Designing a minibinder against a 2TM domain-containing protein

The target is a 2TM domain-containing protein from Actinomycetes.

Target sequence: MHKSEKAMRWGLRIHLFWYVIANAAQVVLWAILTSDHFFWPLWSILGWGIGLLIHFLAIRSKFRSLARS

Starting binder sequence: SPEMDAMFKKMMTIVIRLLRLLREILKNMPPGENRELLQAVLRLFFTITIAIVEEDPEFEDVVEELEEAEEEFEEVEEEVNSQ

Predicted structure:
Amino acid sequence: MHKSEKAMRWGLRIHLFWYVIANAAQVVLWAILTSDHFFWPLWSILGWGIGLLIHFLAIRSKFRSLARS
Amino acid sequence: SPEMDAMFKKMMTIVIRLLRLLREILKNMPPGENRELLQAVLRLFFTITIAIVEEDPEFEDVVEELEEAEEEFEEVEEEVNSQ
């Protein structure tokens, strides 16, 4: 149980890290190359953000269930 | 594991530096829809990052650093919104 919980937390940490890195890189690229165009990183931010949010809520829901047991 | 804790803190140092970089991009953008969108994105990035890290009470120092960076962002928001 401790290893499984630790693995789930690390999975979320890595997901958050790459979410921010990848999307921040897209914003920087947009700002350098296409700053006069539509803010196209928005689609990656929203799409991947939904995935990250679901991952976070799933982890948080599991911890709340364990605490109530 | 102290090694994994140190790794996470290094990861968050990188995240915080990137958020500060995006804040500087925002500060130097002309008024318009794109600046409003980046402003909202930065708010989103701070909100979700803090929410996730707050789940781990052993990383309160990381939350404090994030909140400091968020406060700096809010100062830029106020400057931008006054234009």
């Amino acid at each position: 149980m401790h290893k499984s919980e630790k693995a789930m937390r690390w999975g979320l940490r890595i997901h958050l890290f790459w979410y921010v890195i990848a999307n921040a890189a897209q914003v920087v690229l947009w700002a350098i190359l296409t700053s006069d165009h539509f803010f196209w990183p928005l689609w990656s931010i929203l799409g991947w953000g939904i995935g990250l949010l679901i991952h976070f809520l799933a982890i948080r829901s599991k911890f709340r269930s364990l605490a109530r047991s | 594991s102290p090694e994994m804790d140190a790794m996470f803190k290094k990861m968050m140092t990188i995240v915080i530096r990137l958020l500060r970089l995006l804040r500087e991009i925002l500060k130097n953008m002309p008024p318009g829809e794109n600046r409003e969108l980046l402003q909202a994105v930065l708010r989103l990035f701070f909100t979700i990052t803090i929410a996730i890290v707050e789940e781990d009470p052993e990383f309160e120092d990381v939350v404090e650093e994030l909140e400091e960076a968020e406060e700096e962002f809010e100062e830029v928001e106020e400057e931008v919104n006054s234009q």

All structures and binding outcomes here were predicted by computation, and none was measured.

The first trial swapped N34Q and D56E into the binder, which then ranked worse. Asn34, in the binder's second helix, had hydrogen bonded to the backbone of target His37 and Phe39, but glutamine kept only the His37 bond. In a binder loop, Asp56 had formed salt bridges with target Arg9 and Arg13, whereas glutamate held only Arg13. Each swap added a methylene, possibly spoiling a close polar fit, though their effects could not be separated.

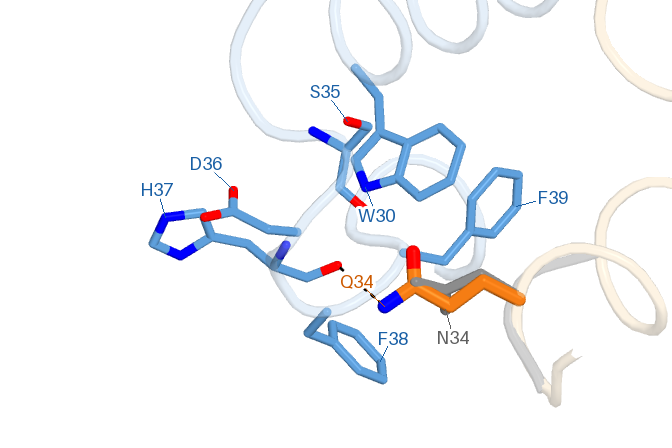
N34Q beside target Trp30, His37 and Phe39, with the old side chain gray, the new one orange and target residues blue. In every panel, a dashed line is a polar contact in that particular model; some don't hold up in repeat predictions, and the text doesn't count them.

N34M, tried alone, came out far behind in the prediction. Methionine lay against target Trp30, Phe38 and Phe39 but had no amide to bond with the target's loop backbone. The added nonpolar contact apparently could not replace those hydrogen bonds.

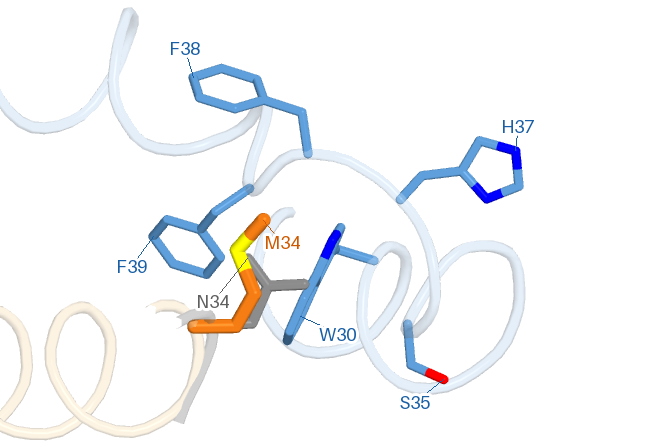
N34M with target Trp30, His37, Phe38 and Phe39.

Together, V41A and F59L were predicted to boost binding. Val41, in the binder's second helix, had rested on target Phe39 and Ile45, which alanine only grazed. Loop residue 59 hardly reached target Arg13 before or after. Elsewhere, binder Leu37 gained contact with target Phe38, binder Phe45 met target Asn23, and binder Asp5 replaced Glu58 in a salt bridge to Arg13. Less bulk may have let the helix settle, but neither swap could be credited alone. Both entered the working design.

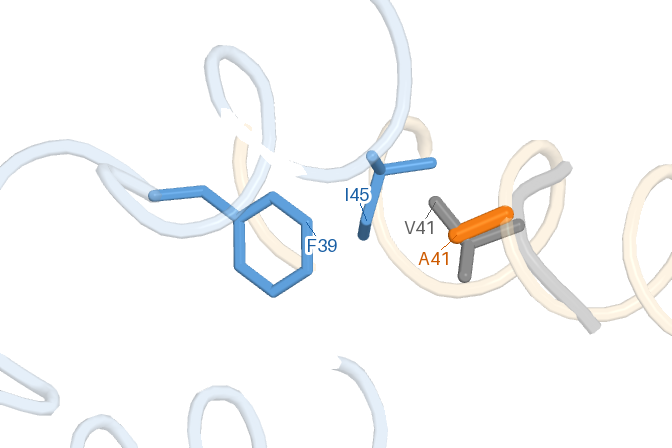
V41A with target Phe39 and Ile45.

The next trial, L59T, ranked better and was carried forward. Threonine, like leucine, only brushed target Arg13, while binder Pro57 came to rest on target Arg9 and the Asp5 salt bridge disappeared. A small polar residue may suit this loop, although its direct contacts did not explain the gain.

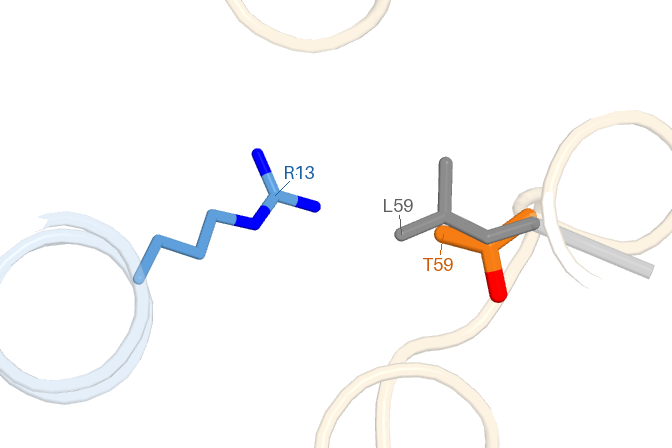
L59T near target Arg13.

A41I was predicted to be severely damaging. In the working design, Ala41 sat against target Ile45, and isoleucine reached Phe39 as well. However, binder Asn34 lost its hydrogen bond to Phe39, and binder Leu37 lost target Phe38 and Leu42. The larger side chain seemed to gain contact at its neighbors' expense.

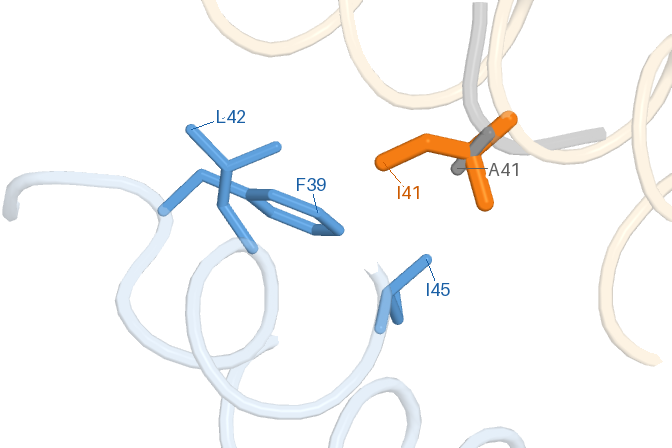
A41I among target Phe39, Leu42 and Ile45.

With D56L, the design ranked far worse. Leucine still touched target Arg9 and Arg13 but could not form the aspartate's salt bridges. Since the swap came alone, it strongly suggested that these arginines needed a negatively charged partner.

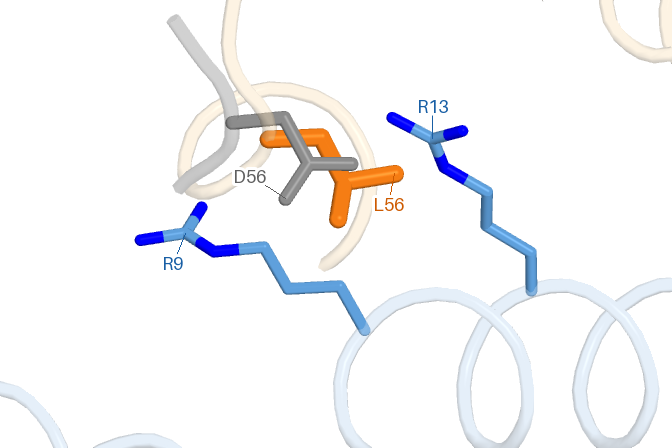
D56L with target Arg9 and Arg13.

The pair L19R and A41L was markedly inferior by the score. Leu19, in the binder's first helix, had skimmed target Val20, and arginine found no lasting contact. Leu41 spread beyond target Ile45 to Phe39, Leu42 and Leu46, yet binder Asn34 again lost its Phe39 bond and binder Leu37 left target Phe38. The resemblance to A41I pointed to crowding, though the arginine may have contributed.

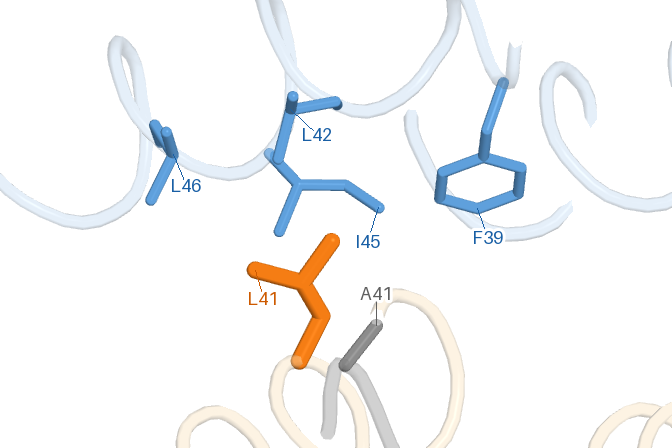
A41L among target Phe39, Leu42, Ile45 and Leu46.

Combining M7Y with N34V was predicted to diminish binding sharply. Tyr7, in the binder's first helix, leaned on target Trp10 as methionine had. Val34 kept contact with target Trp30 and Phe39 but gave up Phe38 and the backbone hydrogen bonds. Losing the amide was the likelier cause, given N34M, but tyrosine's share remained unknown.

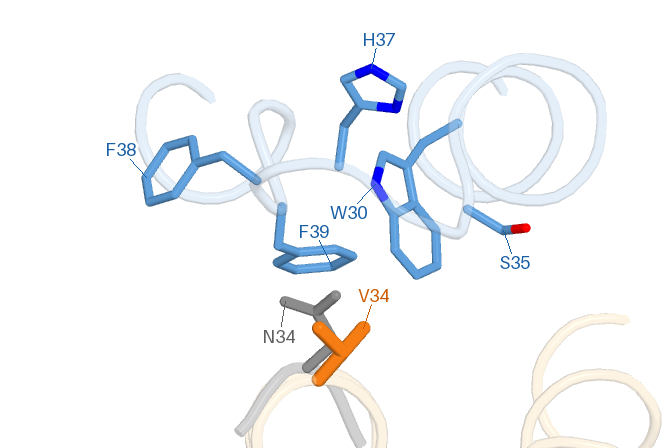
N34V with target Trp30, His37, Phe38 and Phe39.

I52G left the design far behind in the prediction. Ile52, late in the binder's second helix, had nestled among target Leu12, Leu16, Leu52 and Phe56. Glycine scarcely reached the target, and the pose shifted, with binder Phe8 and Met11 leaving target Trp10. Removing the side chain probably cost a hydrophobic anchor, and glycine's flexibility may also have weakened the helix.

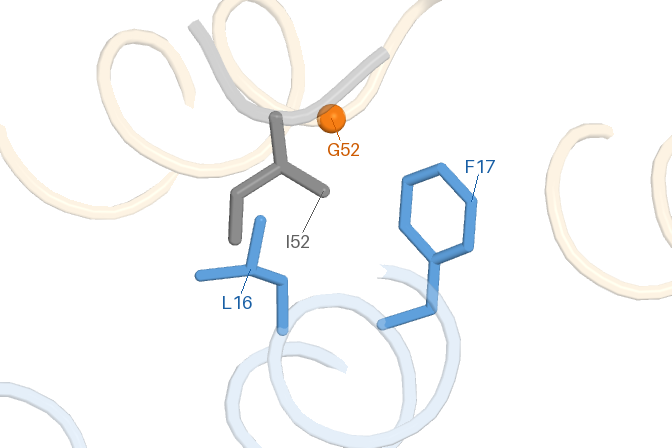
I52G near target Leu16 and Phe17, with the old binder overlaid on the new pose.

A trial of F8L with E55R ranked much worse. Leu8, in the first helix, preserved phenylalanine's contacts with target Trp10 and Arg13, though with less surface to offer. Glu55, ending the second helix, had lain against target Phe56 and Arg60, while arginine made no stable contact. Repulsion from Arg60 was plausible, but neither swap was tested separately.

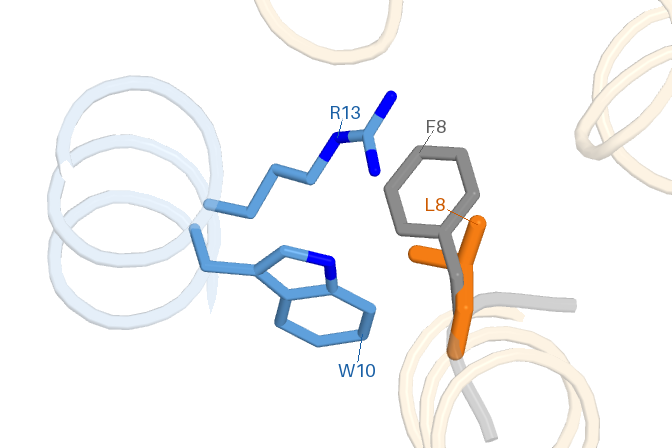
F8L with target Trp10 and Arg13.

By the score, L38K was greatly inferior. Leu38, in the binder's second helix, had covered target Val27 and Phe39. Lysine traded Val27 for Trp30, and binder Asn34 lost both its Trp30 contact and its Phe39 hydrogen bond. A charged side chain probably fitted this nonpolar patch poorly and disturbed the residue one turn away.

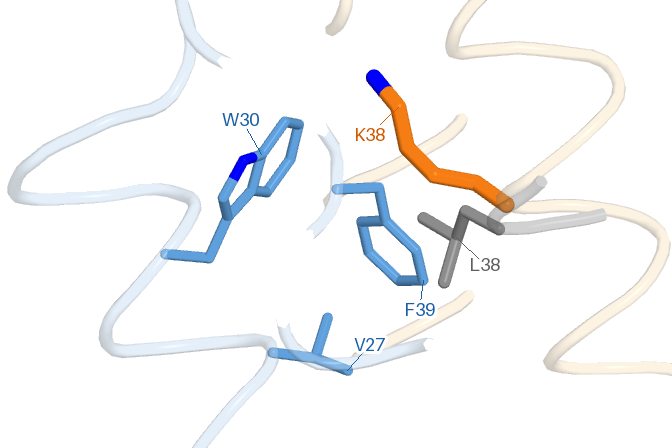
L38K with target Val27, Trp30 and Phe39.

L19K and A51P together were predicted to do heavy damage to binding. Lys19 lost leucine's faint touch on target Val20, while Pro51 met target Phe56 as alanine had. Farther away, binder Ile25, Leu37 and Leu38 lost target Ala31, Leu42 and Val27, respectively. Proline lacks the backbone hydrogen that a helix needs and may have distorted the second helix, although lysine could share the blame.

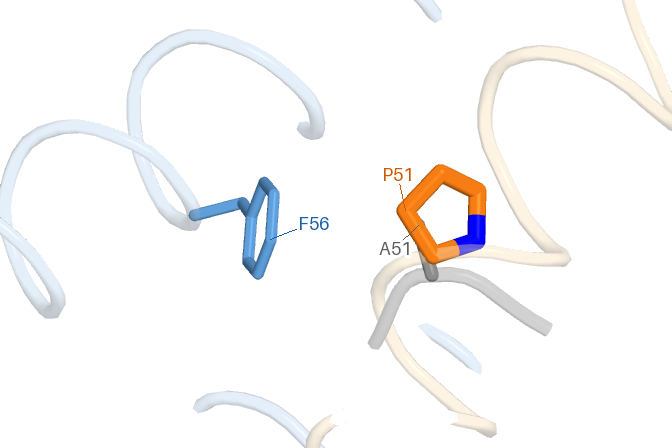
A51P against target Phe56.

L37Y with A51Q was predicted to be tolerated, ranking about level, and the working design stayed as it was. Tyr37 retained leucine's contacts with target Phe38, Phe39 and Leu42, and Gln51 stayed on target Phe56. Both second-helix positions seemed to have room for a larger, more polar residue, at least in combination.

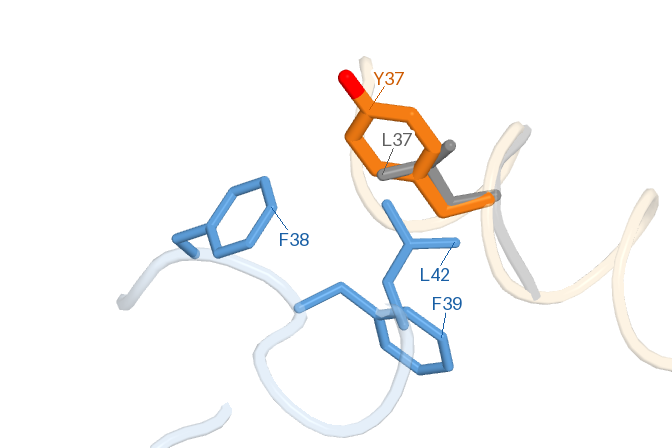
L37Y with target Phe38, Phe39 and Leu42.

Pairing L19K with L38A put the design well behind in the prediction. Lys19 again had no settled partner, and Ala38 kept target Phe39 but fell short of Val27. Binder Asp56 also lost its salt bridge to target Arg9. As with L38K, losing the nonpolar contact with Val27 may have mattered, though this trial did not isolate it.

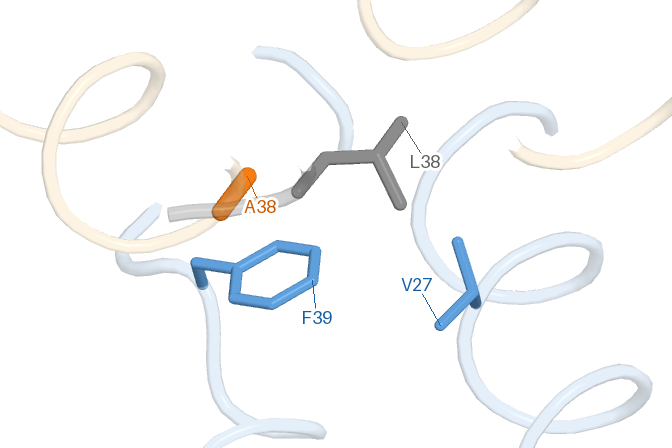
L38A with target Val27 and Phe39.

On its own, L19A ranked worse. The light contact with target Val20 vanished, and binder Phe45 moved from target Tyr19, Asn23 and Ile45 toward Val20. Leu19 may therefore have supported the packing indirectly, which would also fit the poor predictions for designs with arginine or lysine there.

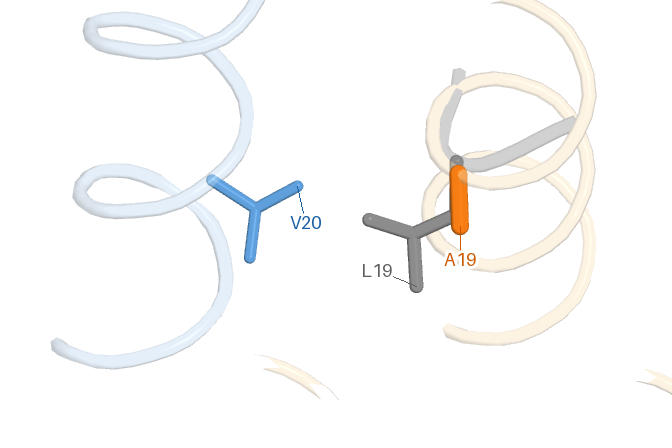
L19A near target Val20.

The swaps L37M and I52F were predicted to diminish binding greatly. Met37 held target Phe38 and Phe39 but lost Leu42. Phe52 touched the same target residues as isoleucine, yet nearby binder Thr49, Ala51 and Glu55 lost target Leu16, Phe56 and Arg60, respectively. The ring may have propped the helix away, though methionine's part could not be excluded.

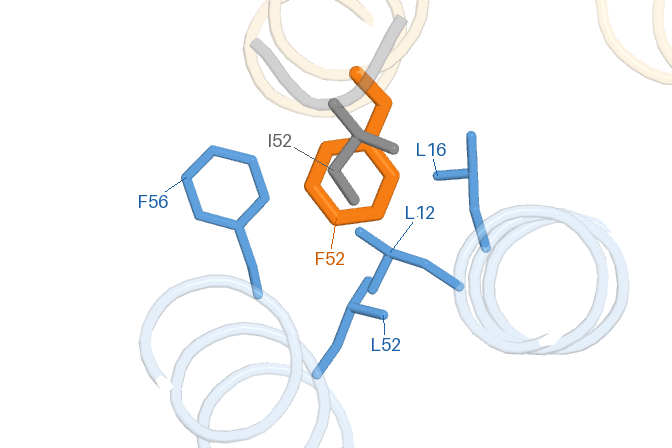
I52F among target Leu12, Leu16, Leu52 and Phe56.

L22M with L37P ranked far worse. Met22, in the first helix, kept leucine's contacts with target Ala24 and Val27. Pro37 retained target Phe39 but lost Phe38 and Leu42, and binder Leu38 slipped off Val27. Proline's short reach and strain on the helix offered the likelier explanation, without clearing methionine.

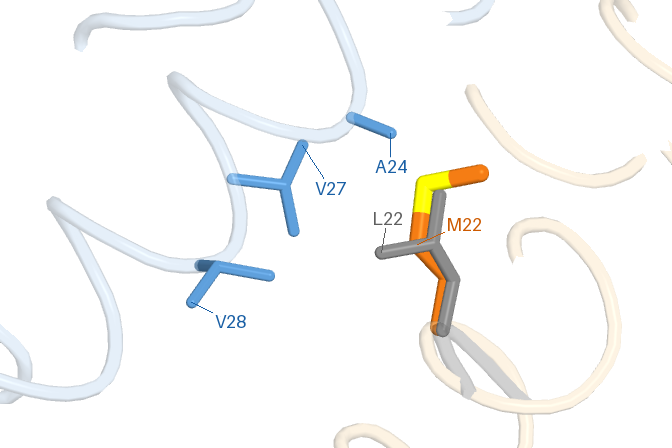
L22M with target Ala24, Val27 and Val28.

The best design overall came from the fourth trial and differed from the start by V41A and F59T. It ranked better than the starting binder, and its interface was predicted with confidence.

Final binder sequence: SPEMDAMFKKMMTIVIRLLRLLREILKNMPPGENRELLQAALRLFFTITIAIVEEDPETEDVVEELEEAEEEFEEVEEEVNSQ

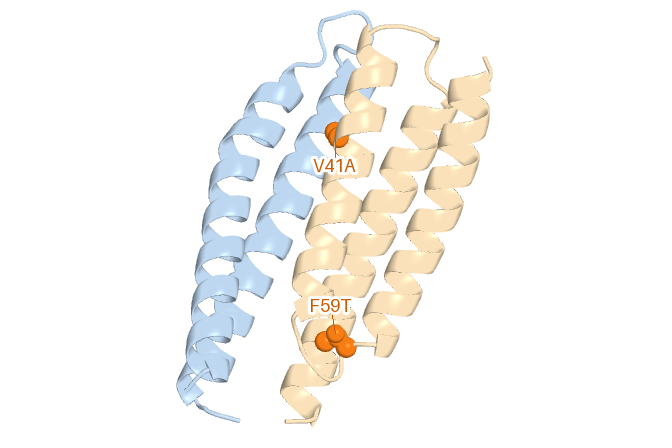
The whole final complex, with the target pale blue, the binder pale orange and the side chains that differ from the start as orange spheres.

For this target, the predictions favor a broad hydrophobic face with precise polar contacts at each end. On the binder, they favor Asn34 for bonding to the target backbone at His37 and Phe39, and Asp56 for pairing with target Arg9 and Arg13. Between these, they favor leucine at binder position 38 over target Val27 and Phe39, and isoleucine at 52 in the patch around target Leu16 and Phe56. The binder's first helix supplies further nonpolar cover from target Trp10 to Ala31, notably through Phe8, Met11, Leu18, Leu22 and Ile25, though these were never varied singly.

The predictions also favor a small residue at binder position 41, leucine at 19 and threonine over leucine at 59, while 37 and 51 appear to accept tyrosine and glutamine together. They argue against bulk at 41, nonpolar replacements at 34 or 56, lysine at 38 and glycine at 52. Less certainly, because the evidence came from paired swaps, they discourage phenylalanine at 52, a positive charge at 55 and proline in the second helix.